# Nanobody variants against an abasic site processing protein

The target is an abasic site processing protein from Gemmatimonadota, or possibly one domain of it. Its binding site combines a largely hydrophobic patch of β-strands with surrounding loops and a helical edge rich in charged residues.

Target sequence: MCGRYTLTAPEGALVEAFDVPSLTFDLQPRYNIAPGQPCPVVGEDREGRRIGLLEWGLLPAWKDEPKGPFINARAESVATKASFRDAFRRRRCLIPADGFYEWKTEDGKKRPYWLHPSDEGLLSFAGIWESWSRPGQEPRHGFAILTTDANAEVSQIHDRMPVIVEAGDRDAWLSRTSEAGALQRLTRPAPAGTLRLRPVSARVNRPSEDGPELLEPVADD

Starting nanobody: DVQLVESGGGLVQAGGSLRLSCAASGFTFEDNLMYWGRQAPGKGREWVSGINFDGDGKAYASSVKGRFTISRDNAKNTLYLQMNNLKPEDTALYYCARLELNPFRGYIKLYWGQGTQVTVSS

Structure prediction before any mutation:
Amino acid sequence: MCGRYTLTAPEGALVEAFDVPSLTFDLQPRYNIAPGQPCPVVGEDREGRRIGLLEWGLLPAWKDEPKGPFINARAESVATKASFRDAFRRRRCLIPADGFYEWKTEDGKKRPYWLHPSDEGLLSFAGIWESWSRPGQEPRHGFAILTTDANAEVSQIHDRMPVIVEAGDRDAWLSRTSEAGALQRLTRPAPAGTLRLRPVSARVNRPSEDGPELLEPVADD
Amino acid sequence: DVQLVESGGGLVQAGGSLRLSCAASGFTFEDNLMYWGRQAPGKGREWVSGINFDGDGKAYASSVKGRFTISRDNAKNTLYLQMNNLKPEDTALYYCARLELNPFRGYIKLYWGQGTQVTVSS
Repeated sequence: MCGRYTLTAPEGALVEAFDVPSLTFDLQPRYNIAPGQPCPVVGEDREGRRIGLLEWGLLPAWKDEPKGPFINARAESVATKASFRDAFRRRRCLIPADGFYEWKTEDGKKRPYWLHPSDEGLLSFAGIWESWSRPGQEPRHGFAILTTDANAEVSQIHDRMPVIVEAGDRDAWLSRTSEAGALQRLTRPAPAGTLRLRPVSARVNRPSEDGPELLEPVADD
Repeated sequence: DVQLVESGGGLVQAGGSLRLSCAASGFTFEDNLMYWGRQAPGKGREWVSGINFDGDGKAYASSVKGRFTISRDNAKNTLYLQMNNLKPEDTALYYCARLELNPFRGYIKLYWGQGTQVTVSS
């Protein structure tokens, strides 16, 4: 389950990489993004591509007591599951990141690793979003990250990974006209060699920790 | 032009039933969340029910739950409200509404119809 990631890139890098207008919110480097937090998300409407802040945690629309929020959705079933299928068809998004954390279990201990692009560029996770609204309450706008089977490097520590959308596929992922079959092909595991693994401090386990020291390599004891 | 036209209102005795319809045009109906609301004499507008895009997610105000059923037919661009076991306090002008959400632009817009009158006599 992808449950933590990083976004440390400056505004200019996001604007350029995702072809979005200038941001309407303050962007600061974040080293420990966790569920429930507002996160930059790229979407597309009739007037073009946009970036805004959505909560990490999708609530299915129009349920009195919705289950969730859901932070992930399995790519293998997202097109058919009741909670996700409408958002998959109509409300896809991209989640900018420069890395994510996963924990490897060794001898009953969980050891965190930071997974980041081999080319040190930006990642974009495939996502879906939803709005949950009731009169007299503030609406909640949330997203879930799609997951898929781990590729070669990620499988060393975990059996799932986020769906990573390559730069050349971002338009197709966001397009309202893409067919379901074409979208499903975009949810395959990233090619082997896309990511490098870095063991990091267990301080990341606390969601309140946030700073560049979280990315420092841990000495191998 | 976006149009929402309600019909099916009328006078009914307590315990009776009515089915309201809302014919929609000028937008992609299946891409929109839809509401029913009502306004009783001398009171503010009250949300009654809502339905998601494909019709399998529904919600109701507590005052109507178990008595009213919302539904939609995306092929006919029509929203419905089945009202059973009507009570005098259900007397109101009933509106359908289209809810447009765009979190990337930070707005929510409601588009209301003209309304259809429901009067429940005791």

Residues are numbered sequentially along each chain, without an antibody numbering scheme. All complexes are modeled, and the binding outcomes are predictions drawn from them rather than measurements. Each trial modifies the parent, the best design up to that point.

## 1. L101V

The CDR3 replacement L101V is predicted to boost binding. Both leucine and valine rest against target Ser131, so the contacts do not explain the gain, although the shorter, β-branched valine may fit more easily or steady the loop. The variant becomes the parent.

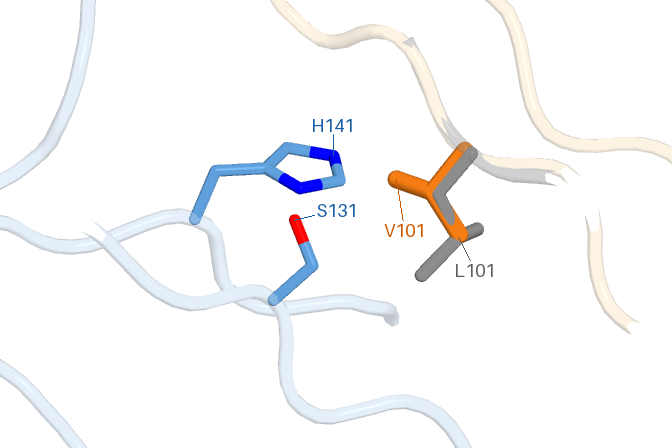
L101V beside target Ser131 and His141, with the old side chain in gray, the new one in orange and target residues in blue. Throughout, dashed lines are the polar contacts of just the one model drawn; the description keeps to bonds found in a majority of the models.

## 2. T28D/N52F/G57S

With T28D/N52F/G57S, predicted binding is reduced. The original residues only graze the target: Thr28 in CDR1 at target Arg46, Asn52 in CDR2 at target Trp62 and Asp86, and Gly57 in CDR2 at target Trp62. The variant cannot be placed reliably. A phenyl ring at position 52 may crowd the interface, but its effect is not isolated, and the parent is kept.

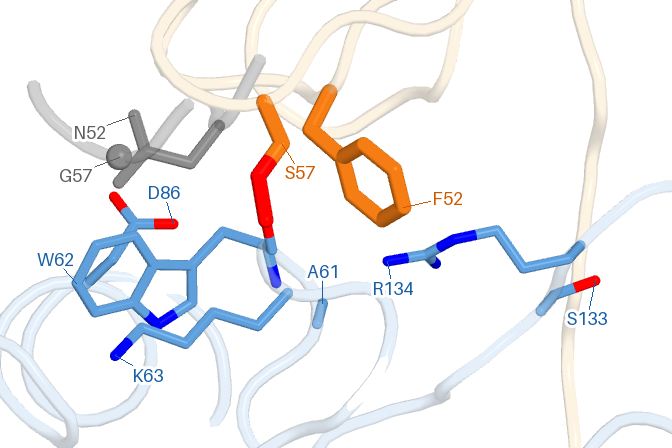
N52F and G57S near target Ala61, Trp62 and Asp86.

## 3. D54H/G57S

The CDR2 pair D54H/G57S is predicted to diminish binding. In the parent, Asp54 forms a salt bridge with target Arg89 but also lies near the like-charged target Asp86, while binder Gly57 skims target Trp62. Histidine trades the negative charge for bulk, and serine restricts a flexible backbone. Either could be responsible, and no dependable model of the complex emerges to distinguish them. Neither is carried forward.

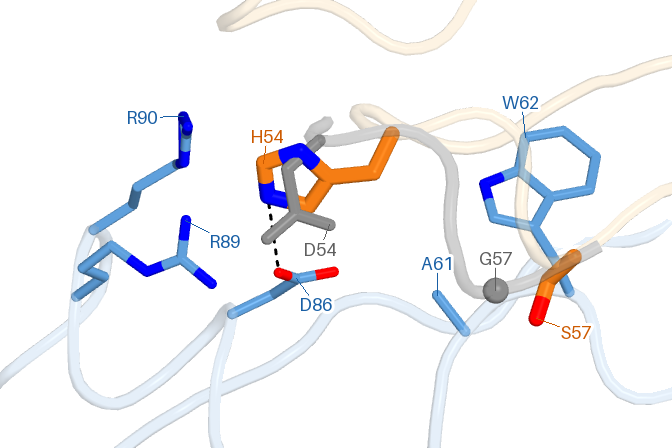
D54H and G57S with target Trp62, Asp86 and Arg89.

## 4. F53G/F104V

The F53G/F104V variant is predicted to bind far worse. In the parent, Phe53 of CDR2 lies against target Asp86, Arg90 and Arg91, and Phe104 of CDR3 covers target Val41, Val42, Gly43, Leu54 and Trp129 on the strands. The variant has no convincing binding mode. Removing both rings probably sacrifices much buried surface, though their shares cannot be separated here. The parent stays.

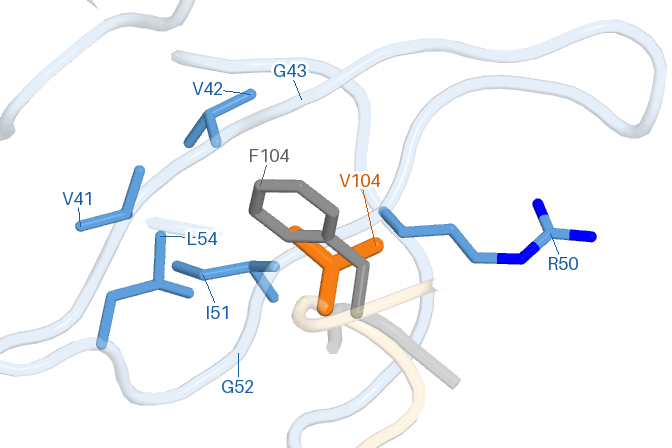
F104V against target Val41, Val42, Gly43 and Leu54.

## 5. F53Y/K58T

After F53Y/K58T in CDR2, predicted binding is essentially unchanged. Binder Tyr53 still meets target Asp86 and Arg91 and gains a hydrogen bond to target Glu130, but loses the packing against target Arg90. Threonine at position 58, like lysine, only brushes target Trp62. Elsewhere, the salt bridge from binder Asp31 to target Arg46 disappears. Gains and losses may cancel, and the parent is retained.

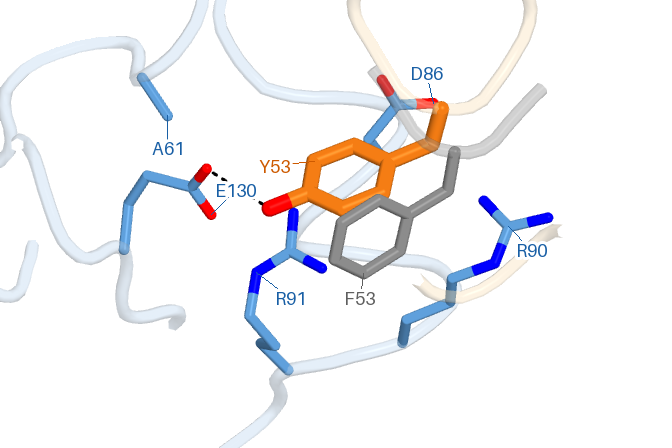
F53Y among target Asp86, Arg90, Arg91 and Glu130.

## 6. G57W/V101Q

Together, G57W/V101Q are predicted to diminish binding. Tryptophan adds a large ring in CDR2 where glycine scarcely reaches target Trp62, and glutamine puts a longer, polar chain in CDR3 where valine meets target Ser131. Either may fit poorly, but the variant's placement is too uncertain to tell. Both replacements are dropped.

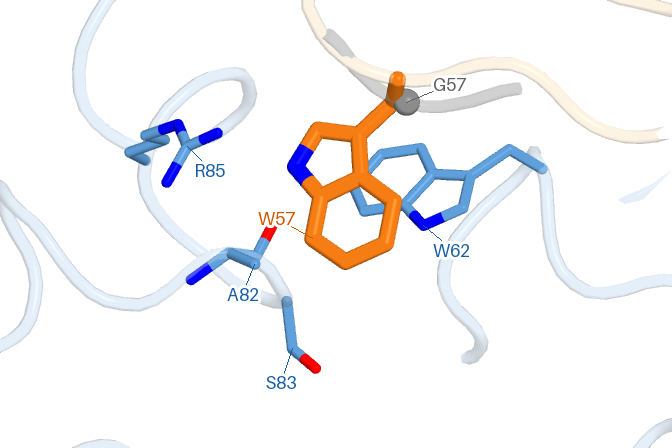
G57W near target Trp62, Ala82, Ser83 and Arg85.

## 7. D54A/D56S

The CDR2 pair D54A/D56S is predicted to boost binding. Binder Asp54 and Asp56 give up salt bridges to target Arg89 and Arg85, respectively. The new Ala54 sits against target Asp86, where aspartate brought two negative charges together, and binder Ser56 makes no lasting contact. Binder Phe53 also reaches target Ser131, while binder Asp31 loses its bridge to target Arg46.

Relief of repulsion plausibly outweighs the lost salt bridges, which often contribute little when exposed to water, although neither replacement is tested alone. Both pass into the parent.

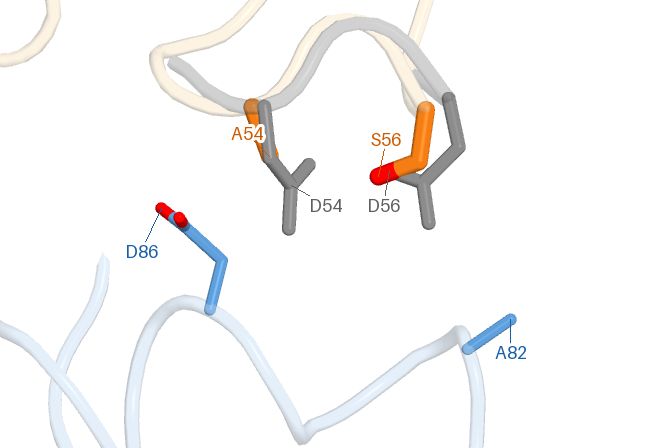
D54A and D56S beside target Ala82 and Asp86, with the old binder superimposed on the new pose.

## 8. N52M

With N52M in CDR2, predicted binding is sharply reduced. Asparagine lightly touches target Ala61, Trp62 and Glu130. Methionine settles against target Ala61, and binder Tyr35 loses its contact with target Pro135. The longer side chain may be too large for this spot and disturb neighboring packing. The parent keeps Asn52.

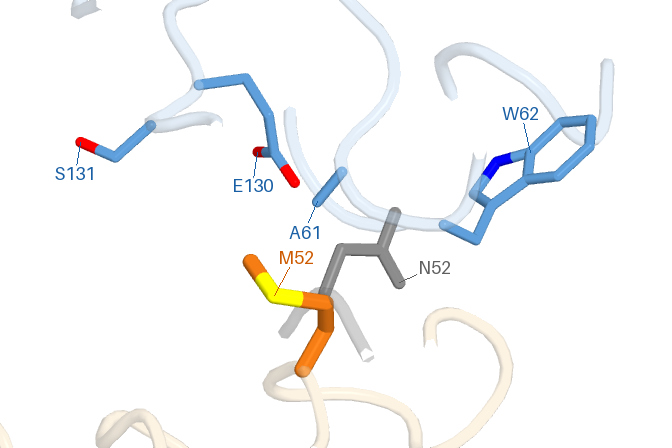
N52M with target Ala61, Trp62, Glu130 and Ser131.

## 9. D31W/N102R/F104S

The D31W/N102R/F104S variant is predicted to bind much worse. In the parent, Asp31 of CDR1 pairs with target Arg176, Asn102 of CDR3 hydrogen-bonds to target Asp45, and binder Phe104 covers the hydrophobic strand patch. No reliable complex is obtained for the variant. Serine is a poor chemical match for that patch, but all three interactions change at once and each may contribute. The parent stands.

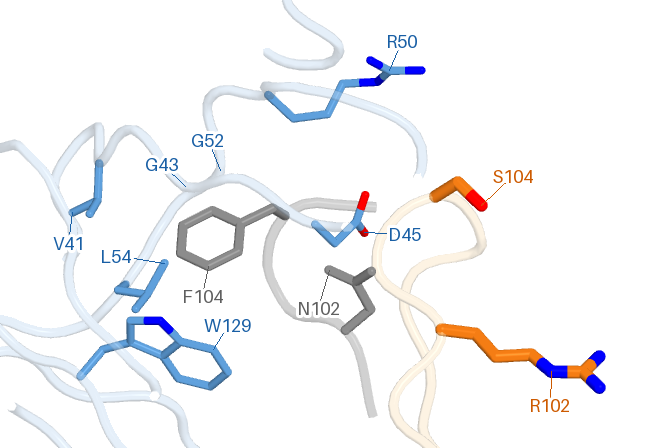
F104S and N102R near target Val41, Asp45, Leu54 and Trp129, with the variant superimposed on the parent's pose.

## 10. Y35V

Y35V, in CDR1, is predicted to diminish binding. Tyrosine lies against target Trp62, Ser133 and Pro135 and hydrogen-bonds to the backbone of that serine, whereas valine holds no persistent contact. Spanning these two target loops appears to take the reach of the ring and its hydroxyl group. The binder retains Tyr35.

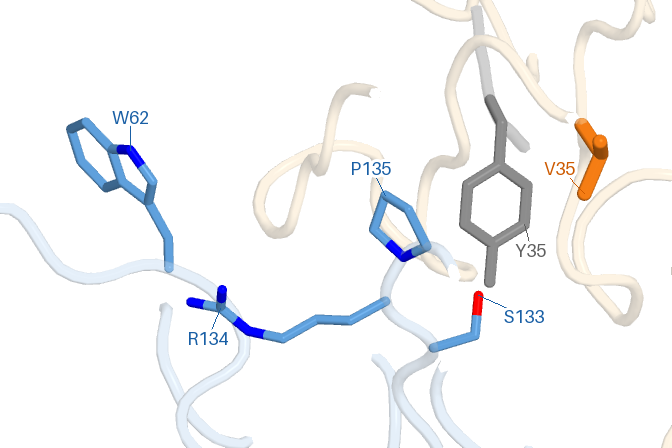
Y35V beside target Trp62, Ser133, Arg134 and Pro135.

## 11. A54H

With A54H in CDR2, the nanobody is predicted to bind worse. Histidine keeps alanine's contact with target Asp86 and adds one with target Ala61. However, binder Phe53 loses its packing against target Glu130, and binder Arg105 loses both packing against target Glu47 and a hydrogen bond to its backbone. The larger side chain may shift the binder enough to loosen distant contacts. Alanine stays in the parent.

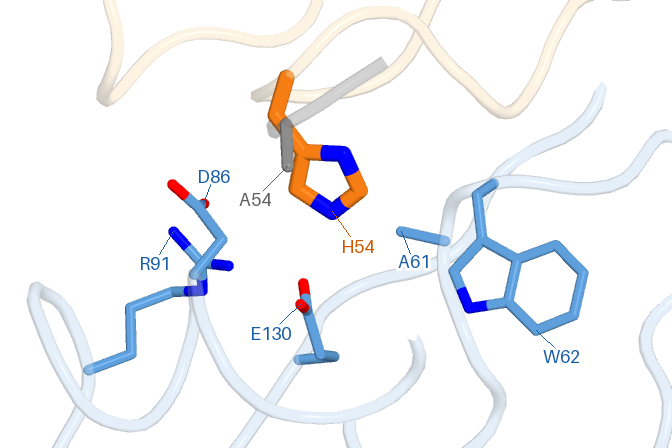
A54H among target Ala61, Asp86, Arg91 and Glu130.

## 12. N52S/K58L

With N52S/K58L in CDR2, predicted binding is improved. Binder Ser52 fits against target Trp132, where asparagine made only glancing contacts nearby. Binder Leu58 remains peripheral like the lysine before it, skimming target Ala61, Lys63, Asp64 and Trp132, and binder Ala59 gains contact with target Arg134. A smaller residue at position 52 may let the loop sit closer, consistent with the methionine result, but the credit belongs to the pair. Both are carried forward.

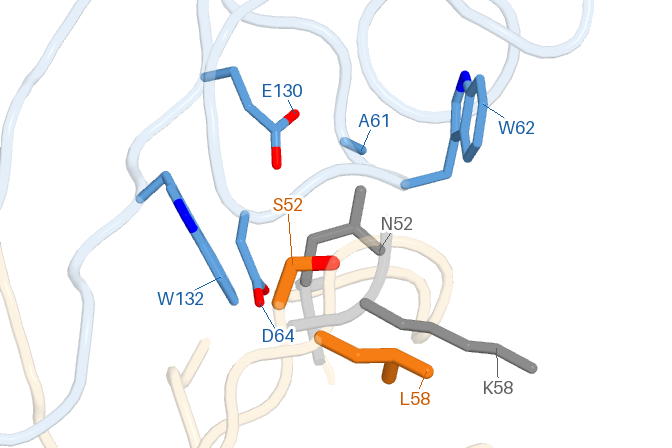
N52S and K58L near target Ala61, Trp62, Asp64 and Trp132.

## 13. S56T/L58S/I108S

The combination S56T/L58S/I108S is predicted to boost binding. Both CDR2 positions make only light contact before and after, with threonine now near target Pro60, Ala61 and Ala82 and serine near target Trp62 and Lys63. In CDR3, Ser108 keeps just a trace of isoleucine's packing against target Pro139.

Elsewhere, binder Ala59 moves from target Trp132 to target Trp62, binder Ser52 also leaves target Trp132, and framework Trp47 of the binder loses target Gly136. These contacts offer no clear explanation, though serine may suit partly exposed positions better than leucine or isoleucine. The variant becomes the parent.

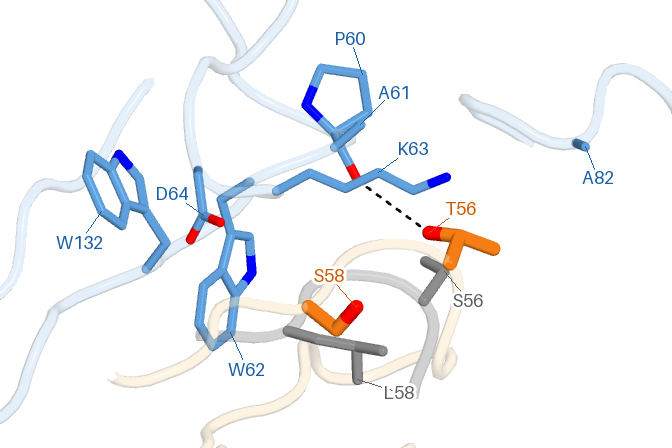
S56T and L58S with target Pro60, Ala61, Trp62, Lys63 and Ala82.

## 14. F104T

F104T, in CDR3, is predicted to diminish binding greatly. Phenylalanine spans target Val41, Val42, Gly43, Leu54 and Trp129, and with threonine the binder has no well-defined position on the target. This single replacement suggests that the patch needs a large hydrophobic side chain, in agreement with the combinations containing valine or serine here. The parent keeps Phe104.

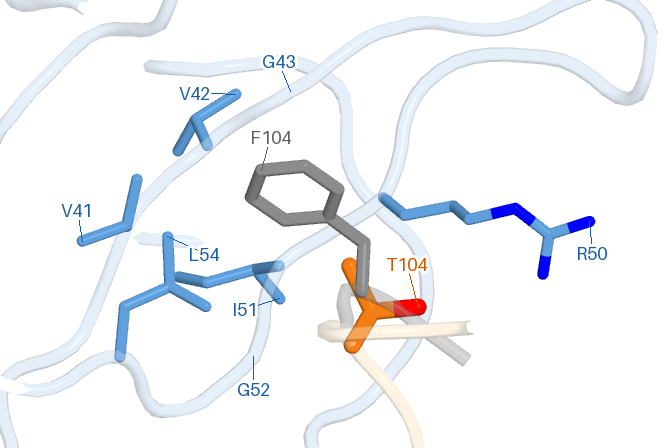
F104T over target Val41, Val42, Gly43 and Leu54.

## 15. S52T/P103S

After S52T/P103S, predicted binding is greatly reduced. In the parent, Ser52 of CDR2 touches target Trp62, and Pro103 of CDR3 nestles against target Leu54, Trp129 and His141. The variant yields no trustworthy complex. Losing proline may remove nonpolar packing and loosen the loop that presents binder Phe104, while threonine may crowd position 52. The effects are not separated, and neither replacement is kept.

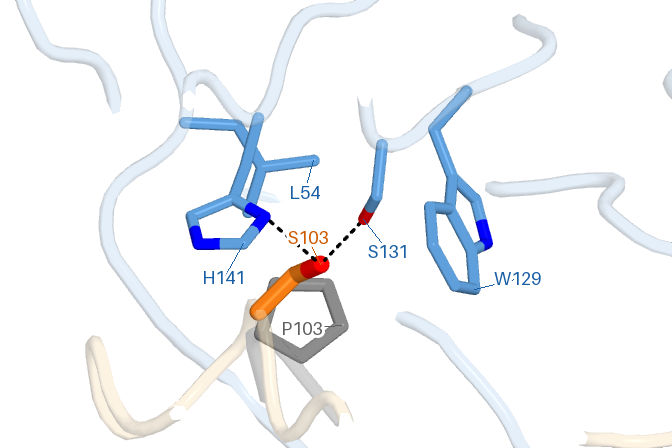
P103S beside target Leu54, Trp129, Ser131 and His141.

## 16. D31Y/F53V/S58W

The D31Y/F53V/S58W variant is predicted to bind far worse. In CDR1, Tyr31 leans on target Arg90 but cannot reproduce aspartate's salt bridges to target Arg90 and Arg176. In CDR2, Val53 meets only target Arg90, whereas phenylalanine covers target Arg91, Trp129, Glu130 and Ser131. Tryptophan at position 58 remains marginal, grazing target Trp62.

Binder Phe104 gains contact with target Arg50, but binder Glu30 loses its bridge to target Arg90, binder Leu33 its packing against target Ser131, and binder Tyr35 its hydrogen bond to target Ser133. Lost charge pairing and aromatic packing probably both contribute. The parent is retained.

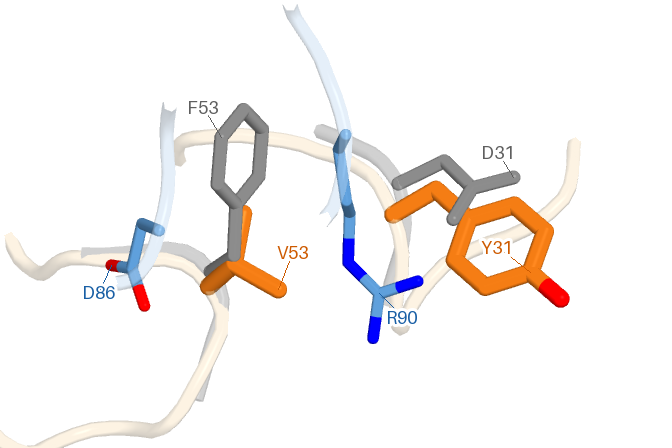
F53V and D31Y near target Asp86 and Arg90, with the old binder superimposed on the new pose.

## The best design

The variant from trial 13 ranks highest. It differs from the start by N52S/D54A/D56T/K58S/L101V/I108S and is predicted to bind far better, with a confidently modeled interface.

Final nanobody: DVQLVESGGGLVQAGGSLRLSCAASGFTFEDNLMYWGRQAPGKGREWVSGISFAGTGSAYASSVKGRFTISRDNAKNTLYLQMNNLKPEDTALYYCARLEVNPFRGYSKLYWGQGTQVTVSS

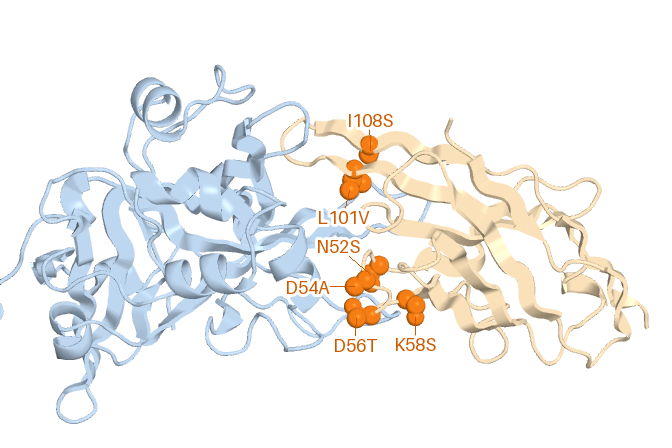
The whole final complex, with the target in pale blue, the binder in pale orange and side chains that differ from the start as orange spheres.

## What the target favors in a binder

The predictions favor a large hydrophobic ring on the target's strand patch, supplied by binder Phe104 with Pro103 beside it, and a tyrosine at binder position 35 reaching target Ser133 and Pro135. An aromatic residue at position 53 also appears valuable, although the evidence for it and for the proline comes from combined replacements.

Around this core, the best model pairs binder Glu30 and Asp31 with target arginines, binder Asn102 with target Asp45, binder Arg105 with target Glu47, and binder Lys65 with target Asp64. None of these polar contacts is tested alone.

Compact side chains are favored nearby in the binder: valine at 101, alanine at 54 and serine at 52. Small polar residues are accommodated at the peripheral positions 56, 58 and 108. The predictions argue against shrinking the aromatic anchors, adding bulk at 52 or 54 and, more tentatively, placing a negative charge beside target Asp86.